Biochemist: The target is a bacterial secondary thiamine-phosphate synthase enzyme: MIGGNHVDNYLHVLEVRTAGREQFVDITPGIIEFLAQSGVQEGVCLVYVPHTTAGVTINEGADPSVVDDILMQLDKLVPWSNGYRHTEGNSAAHIKSLLTGAEKTVPVTGGKLTLGTWQKIFFCEFDGPRRRKVIIKVLAGI

The starting design is a 94-residue minibinder: PPPPRRRNPAEDDEVEAELEELARSSRLARIALNYLRAIRRGRYASVYTEAEYEANLRAIRDGSDEEVMSAIGSLFANGFARAALRALRERLAR

The predicted pose of the binder on its target:
């Protein structure tokens, strides 16, 4: 209990260092570690990316050729160079962030994420390399 | 458990060559090769936690195919490619 208040500290900020312009980082292990520390048995886990050029997705982590195909196809749909007006020159990263989304919610049962066999939670870098933050918040009792 | 290490390019070259050979007859080795290549190209990474090293090695030796694939990716991404390959070879030899 922090500060003498009865406050459940179910929020964690995970730092992620990314390499290269585009990268998927499996953050599932960091979420599992925090969930274990939280002691939450039943609830939901919110994963939030507070960045406009990154995102979060849940997709196959059992064969990384899926990640390769996703990034290849996203680059075809949203080329880095395409006459964009944004002066920073990173509009493709903003658009890919829009397409992947900034948050995901995963149910927690028996102290575990209810992920399917092939599912991993990926932090999606679209404008790296950078130091990024991922907010993990667990809502107990639901 | 050892701390995460920087990947060694020469070690990665050796591991990749060994995986190319194993992948001719093993789906698990083909997936391991896909991981190493995606990691080397900067497309794939994994965060490291202290609890995972020994658990991942055990998963490669004794786990389901699904557990093996997840464990290999984590170990390769965090600088343990040789240890992961050794465990995979032990599994495949049984």
């Amino acid at each position: 209990m922090i500060g003498g208040n009865h406050v459940d500290n179910y929020l964690h900020v995970l730092e992620v260092r990314t390499a290269g312009r585009e990268q998927f980082v499996d953050i599932t292990p960091g979420i599992i570690e925090f969930l274990a520390q939280s002691g939450v048995q039943e609830g939901v886990c919110l994963v939030y990316v507070p960045h406009t050029t990154a995102g979060v997705t849940i997709n196959e982590g059992a064969d990384p050729s899926v990640v390769d195909d996703i990034l290849m196809q996203l680059d075809k749909l949203v080329p880095w160079s395409n006459g964009y007006r944004h002066t920073e020159g990173n509009s493709a990263a903003h658009i890919k962030s829009l397409l992947t989304g900034a948050e995901k919610t995963v149910p927690v049962t028996g102290g575990k994420l209810t992920l399917g066999t092939w599912q991993k939670i990926f932090f999606c870098e679209f404008d790296g390399p950078r130091r990024r933050k991922v907010i993990i918040k667990v809502l107990a009792g639901i | 458990p050892p701390p995460p290490r920087r990947r060694n390019p020469a070690e990665d070259d050796e591991v990749e060559a060994e995986l190319e050979e194993l992948a001719r007859s093993s789906r698990l080795a083909r997936i391991a090769l896909n991981y190493l290549r995606a990691i080397r190209r900067g497309r794939y990474a994994s965060v490291y936690t202290e609890a995972e090293y020994e658990a991942n090695l055990r998963a490669i030796r004794d786990g389901s195919d699904e557990e093996v694939m997840s464990a290999i990716g984590s170990l390769f991404a965090n600088g343990f490619a040789r240890a992961a390959l050794r465990a995979l070879r032990e599994r495949l030899a049984r």

Where do they meet?

Structural biologist: A short binder strand around position 45 pairs with the target's backbone at F24 and D26. The binder's second helix lies against the target's G61 to D68 stretch, and its fourth helix reaches target T117, W118 and K120. These structures, and every verdict on whether a change helps binding, come from computation rather than measurement.

Biochemist: Each design builds on the best so far, the parent. What does A to L at position 45 do?

Structural biologist: A45 rests against target Q23 and V25, while its backbone hydrogen bonds to F24 and D26. Predicted affinity decreases sharply. The model cannot place the binder reliably, perhaps because leucine is too bulky to let the strands pair comfortably.

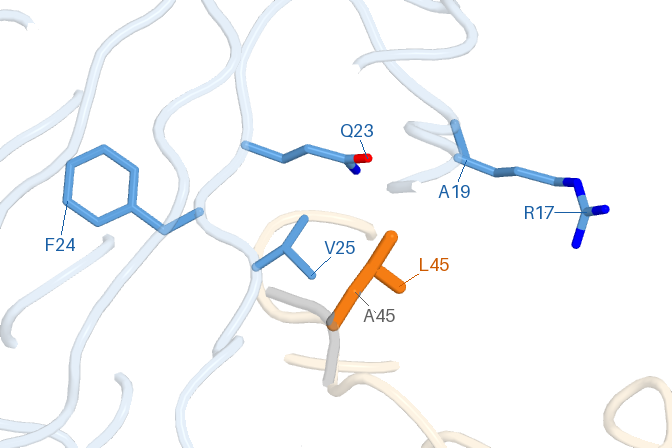
A to L at position 45 near target Q23, F24 and V25, with the old side chain gray, the new one orange and target residues blue. In every panel, a dashed line is a polar contact in that particular model; some don't hold up in repeat predictions, and the text doesn't count them.

Biochemist: And S to I at position 46?

Structural biologist: This strand serine only grazes target V25, D26 and P29. The design scores below the parent. Isoleucine leans on target D26, but binder I31 and N34 lose their contacts in the target's D63 and P64 patch, suggesting an unfavorable shift of the second helix.

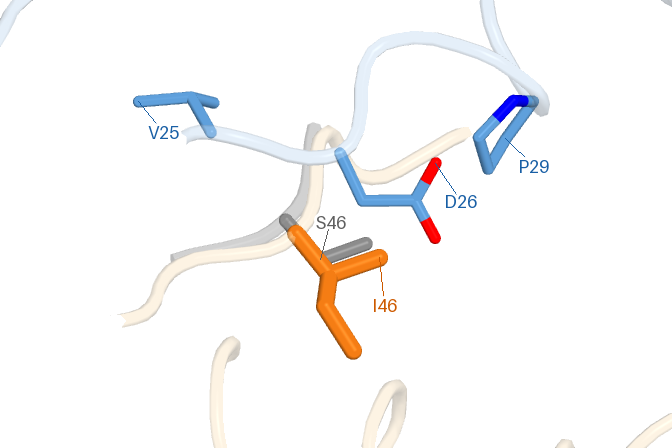
S to I at position 46, with target V25, D26 and P29.

Biochemist: What about N to W at position 34, A to M at 45 and E to L at 52?

Structural biologist: N34 hydrogen bonds to target D63 and touches P64, A45 sits in the paired strand, and E52, in the third helix, skims target P29. The modelled interaction gets much weaker. Strand pairing survives and L52 meets target P29, but W34 loses the hydrogen bond. That loss or the bulk at 45 could be responsible.

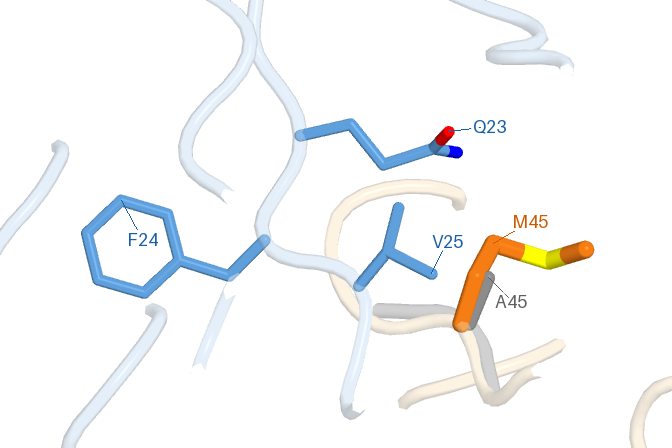
A to M at position 45, with target Q23, F24 and V25.

Biochemist: How about Y to N at position 44 with T to V at 49?

Structural biologist: Y44 reaches from the strand to target P64 and F122, and loop residue T49 touches target P29 and E33. Predicted affinity decreases. Valine keeps threonine's partners, whereas asparagine trades both of tyrosine's for target V67. The missing ring is the likelier cause, since this hydrophobic patch should suit a broad side chain.

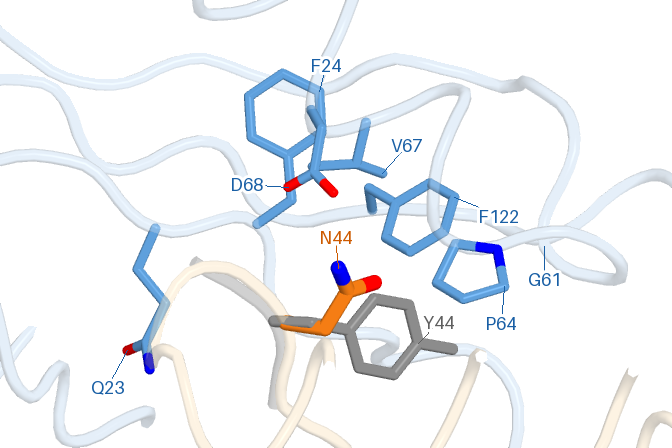
Y to N at position 44, with target P64, V67 and F122.

Biochemist: What follows from A to Q at position 38 and A to I at 45?

Structural biologist: A38, in the second helix, brushes target P64 and D68, while A45 faces target Q23 and V25. By the model, this design is far less likely to bind. No dependable arrangement emerges. Crowding at 45 is plausible, though glutamine may contribute.

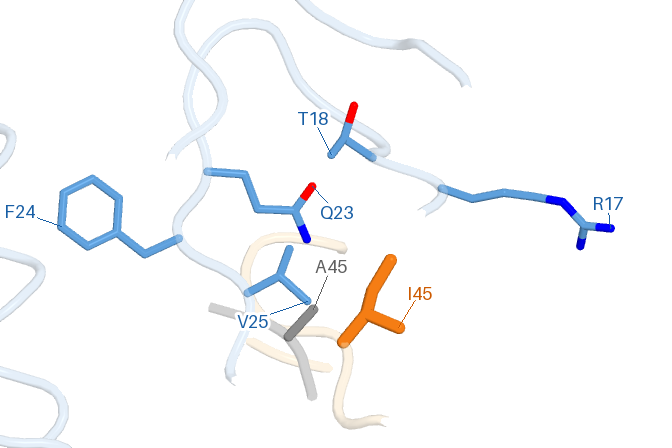
A to I at position 45, with target Q23, F24 and V25.

Biochemist: Take G to Q at position 42, Y to L at 44 and S to R at 46.

Structural biologist: The loop backbone at G42 hydrogen bonds to target Q23, Y44 contacts target P64 and F122, and S46 lies lightly against the target's strand. The combination scores far below the parent. Its placement is uncertain, so contacts cannot single out a cause.

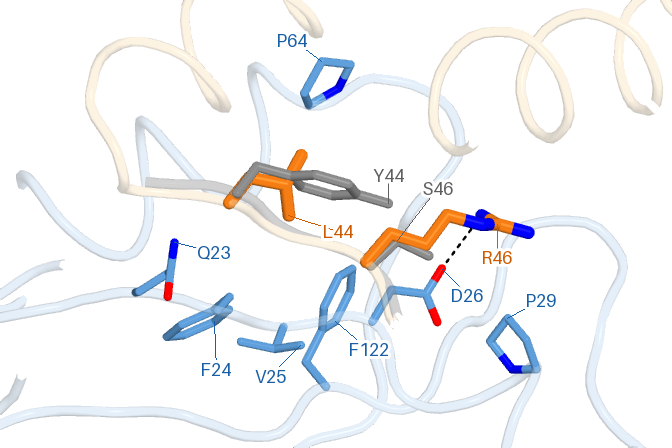
Y to L at position 44 and S to R at 46, with target D26, P29, P64 and F122.

Biochemist: What about L to F at position 36?

Structural biologist: L36, in the second helix, has no lasting contact with the target. The modelled interaction gets weaker. Phenylalanine makes none either, but binder N34 loses its hydrogen bond to target D63. The larger ring may nudge the helix.

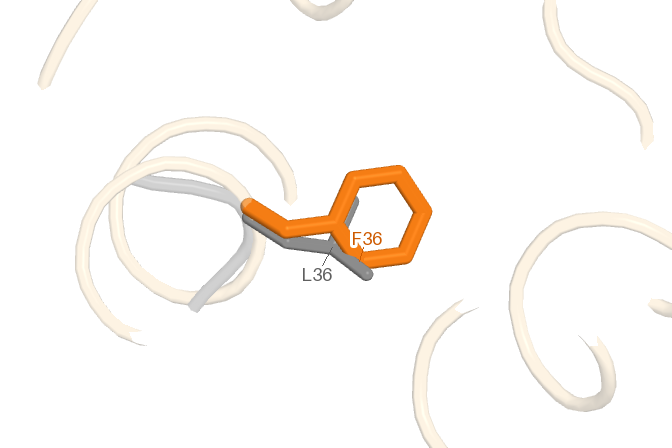
L to F at position 36, with no target residue near enough to draw.

Biochemist: And S to L at position 70?

Structural biologist: S70, in the fourth helix, hydrogen bonds to target K120. Predicted affinity increases, and this becomes the parent. Leucine nestles against target A62, W118 and K120, with a backbone hydrogen bond to that lysine. It probably benefits from covering a methyl group, an aromatic ring and lysine's hydrocarbon stem.

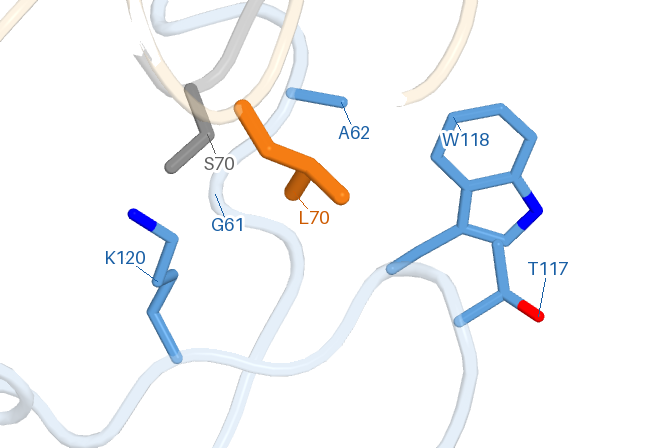
S to L at position 70, with target A62, W118 and K120.

Biochemist: What do G to M at position 42 and V to Y at 47 do?

Structural biologist: In this parent, G42 grazes target G20, E22 and Q23. V47, just past the strand, pairs its backbone with target D26 and touches I27. The design scores far lower, with no trustworthy bound structure. Extra bulk at either end of the strand may obstruct pairing.

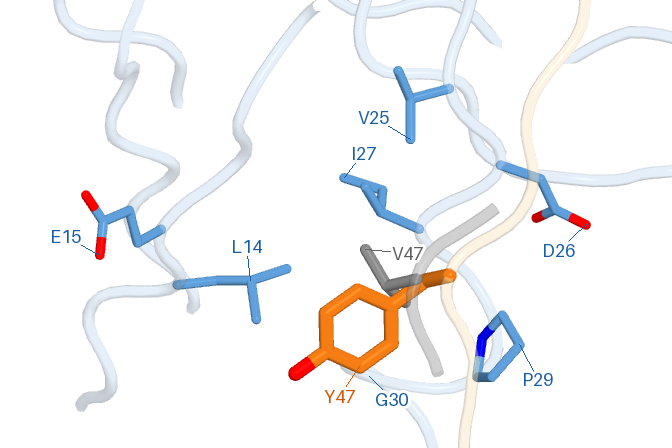
V to Y at position 47, with target D26, I27 and P29.

Biochemist: And N to V at position 34 with Y to L at 44?

Structural biologist: N34 hydrogen bonds to target D63, and Y44 lies against target P64, V67 and F122. Binding becomes much less likely, by the model, which finds no convincing fit. Valine's side chain cannot hydrogen bond and leucine lacks a flat ring, so either loss could matter.

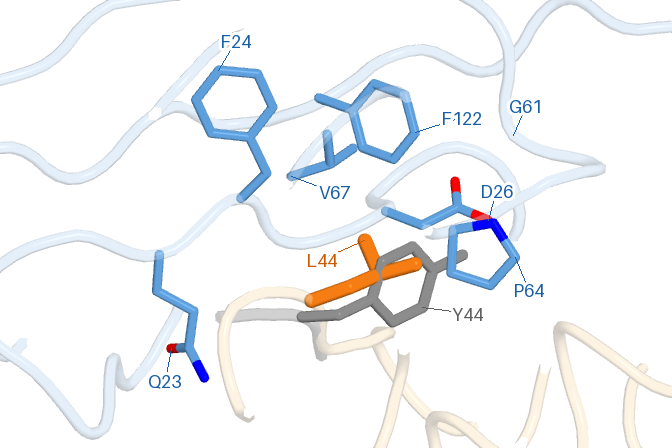
Y to L at position 44, with target P64, V67 and F122.

Biochemist: How does L to Q at position 70 fare?

Structural biologist: L70 covers target A62, W118 and K120. Predicted affinity decreases. Glutamine keeps the backbone bond to K120 and adds a hydrogen bond to the target's T117 backbone, but gives up the packing. As with serine, polar contact seems a poor substitute for nonpolar coverage.

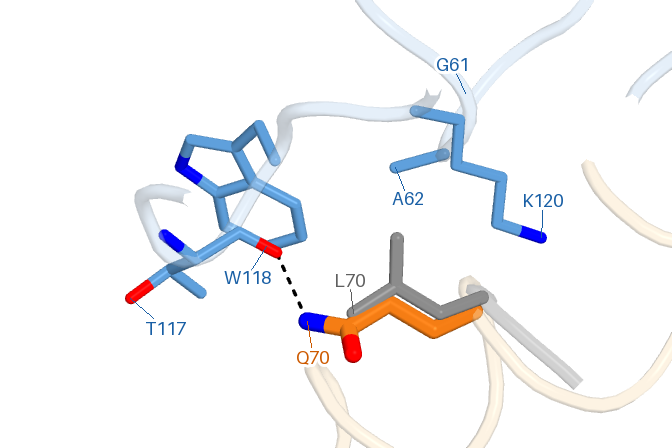
L to Q at position 70, with target A62, T117, W118 and K120.

Biochemist: And I to V at position 31?

Structural biologist: I31, in the second helix, rests on target D63. This scores below the parent. Valine, one carbon smaller, merely brushes target A62, so isoleucine's reach appears useful.

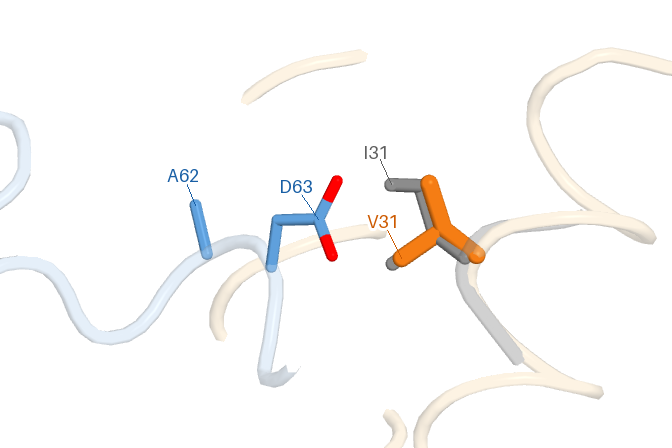
I to V at position 31, with target A62 and D63.

Biochemist: What about A to R at position 45?

Structural biologist: Here A45 touches target V25 and pairs with F24 and D26. The modelled interaction gets far weaker. Arginine preserves the pairing and reaches target Q23, but binder I31 and N34 let go of target D63. Accommodating a long side chain may displace the second helix.

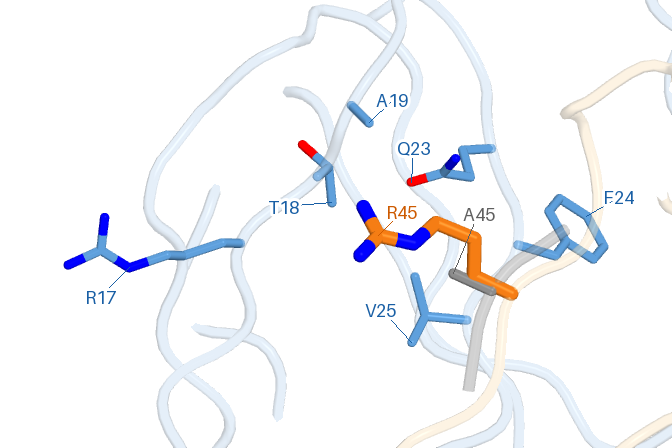
A to R at position 45, with target R17, Q23, F24 and V25.

Biochemist: Consider Y to W at position 44, A to G at 45 and A to R at 51.

Structural biologist: Y44 contacts target P64, V67 and F122, A45 touches target V25, and A51, in the third helix, has no steady partner. The design scores above the parent, and all three changes carry forward. Tryptophan keeps tyrosine's partners, adding target D26 and a backbone hydrogen bond to Q23. Glycine maintains the strand pairing, and arginine just reaches target A36. A broader ring beside a minimal residue may fit more closely, but no change can be credited alone.

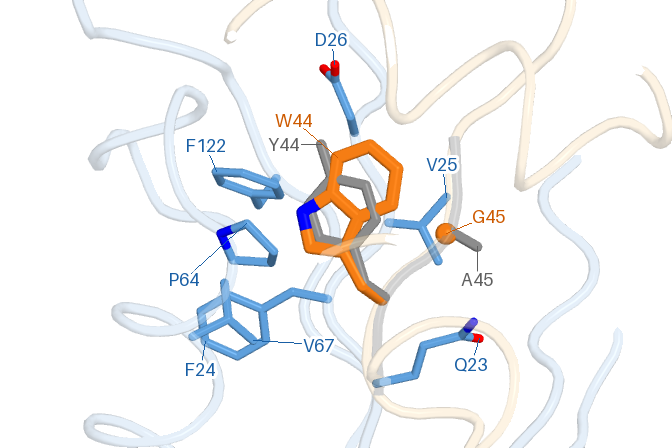
Y to W at position 44 and A to G at 45, with target F24, D26, P64, V67 and F122.

Biochemist: What of Y to H at position 35, W to Y at 44 and F to N at 80?

Structural biologist: Y35, in the second helix, hydrogen bonds to the target's G61 backbone and touches P64. W44 covers the hydrophobic patch, and loop residue F80 has no stable target contact. Predicted affinity is essentially unchanged, so the parent stays. Histidine bonds to the target's A62 backbone, Y44 picks up target G61, and N80 remains unengaged. Gains and losses may cancel.

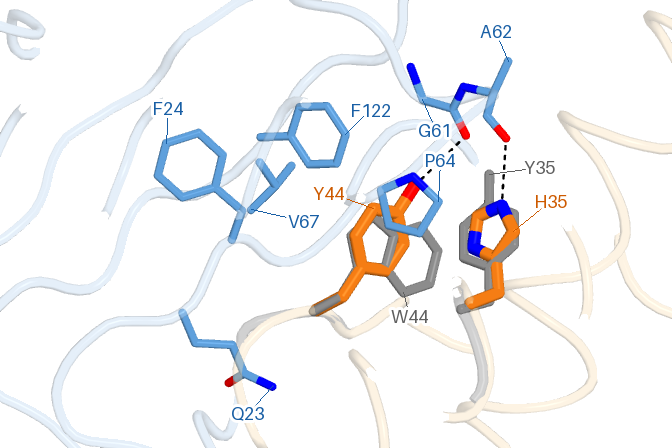
W to Y at position 44 and Y to H at 35, with target G61, A62, P64 and F122.

Biochemist: And I to W at position 31, E to L at 66 and L to V at 70?

Structural biologist: I31 touches target D63, E66 in the fourth helix touches target W118, and L70 spans target G61, A62, W118 and K120. Predicted affinity decreases steeply. W31 and L66 retain those partners, but valine loses target G61, W118 and the backbone bond to K120. Its shorter reach may hurt, as may the other changes.

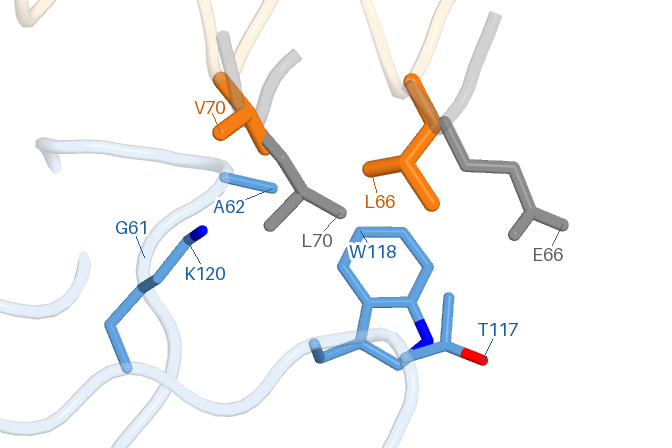
L to V at position 70 and E to L at 66, with target A62, W118 and K120.

Biochemist: How about N to L at position 34 and G to Y at 45?

Structural biologist: N34 engages target D63 and P64, while G45 pairs with target F24 and D26. The design is much less likely to bind, by the model. Tyrosine keeps the pairing and touches target Q23 and V25, but leucine has no steady contact, and binder Y35 and W44 each lose a hydrogen bond. Both lost polarity and added bulk are plausible causes.

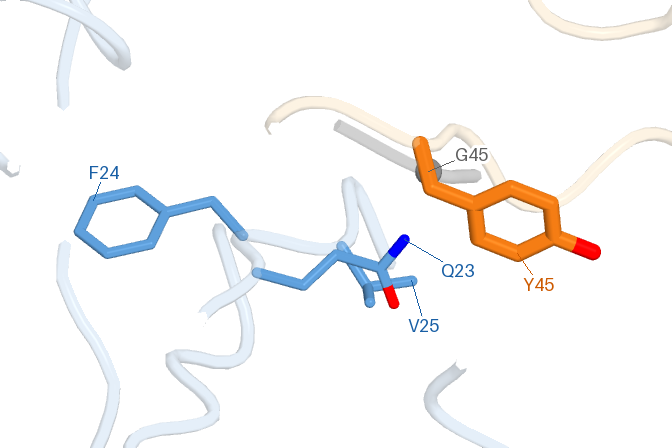
G to Y at position 45, with target Q23, F24 and V25.

Biochemist: And Y to H at position 35 with E to A at 52?

Structural biologist: Y35 bonds to the target's G61 backbone and touches P64, and E52 rests on target P29. The modelled interaction gets stronger, so both changes are kept. Histidine bonds to the target's A62 backbone, both packing contacts persist, and binder R51 gains a salt bridge with target E33. Removing a neighboring negative charge may free that arginine, though neither change is isolated.

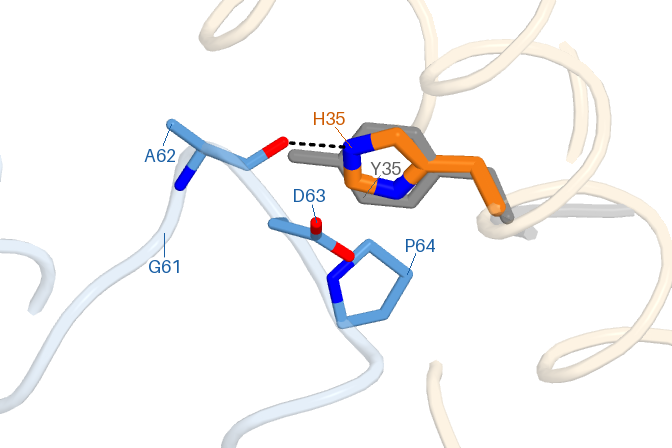
Y to H at position 35, with target G61, A62, D63 and P64.

Biochemist: Which design is best overall?

Structural biologist: That one, which scores far above the start and carries H35, W44, G45, R51, A52 and L70: PPPPRRRNPAEDDEVEAELEELARSSRLARIALNHLRAIRRGRWGSVYTERAYEANLRAIRDGSDEEVMLAIGSLFANGFARAALRALRERLAR

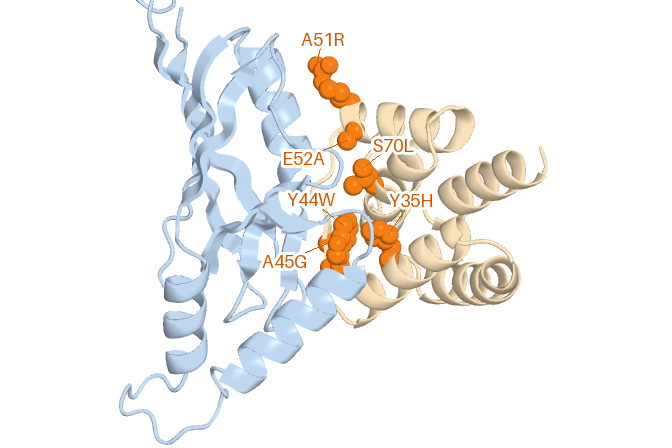
The final complex, with the target pale blue, the binder pale orange and side chains that differ from the start as orange spheres.

Biochemist: So what does this target want from a binder?

Structural biologist: The predictions favor backbone pairing with target F24 and D26, with glycine or alanine at binder position 45 and an aromatic ring at 44 against target P64, V67 and F122. In the second helix, they favor isoleucine at 31 and hydrogen-bonding asparagine at 34 beside target D63, plus a polar ring at 35 that bonds to the target's backbone. Leucine at 70 suits the surface around target W118. Arginine at 51 beside alanine at 52 may help by engaging target E33, although that evidence comes only from combined changes.

They argue against polar side chains at 70, losing the ring at 44, shortening 31, phenylalanine at 36 and isoleucine at 46. Most consistently, they disfavor side chains larger than alanine at 45.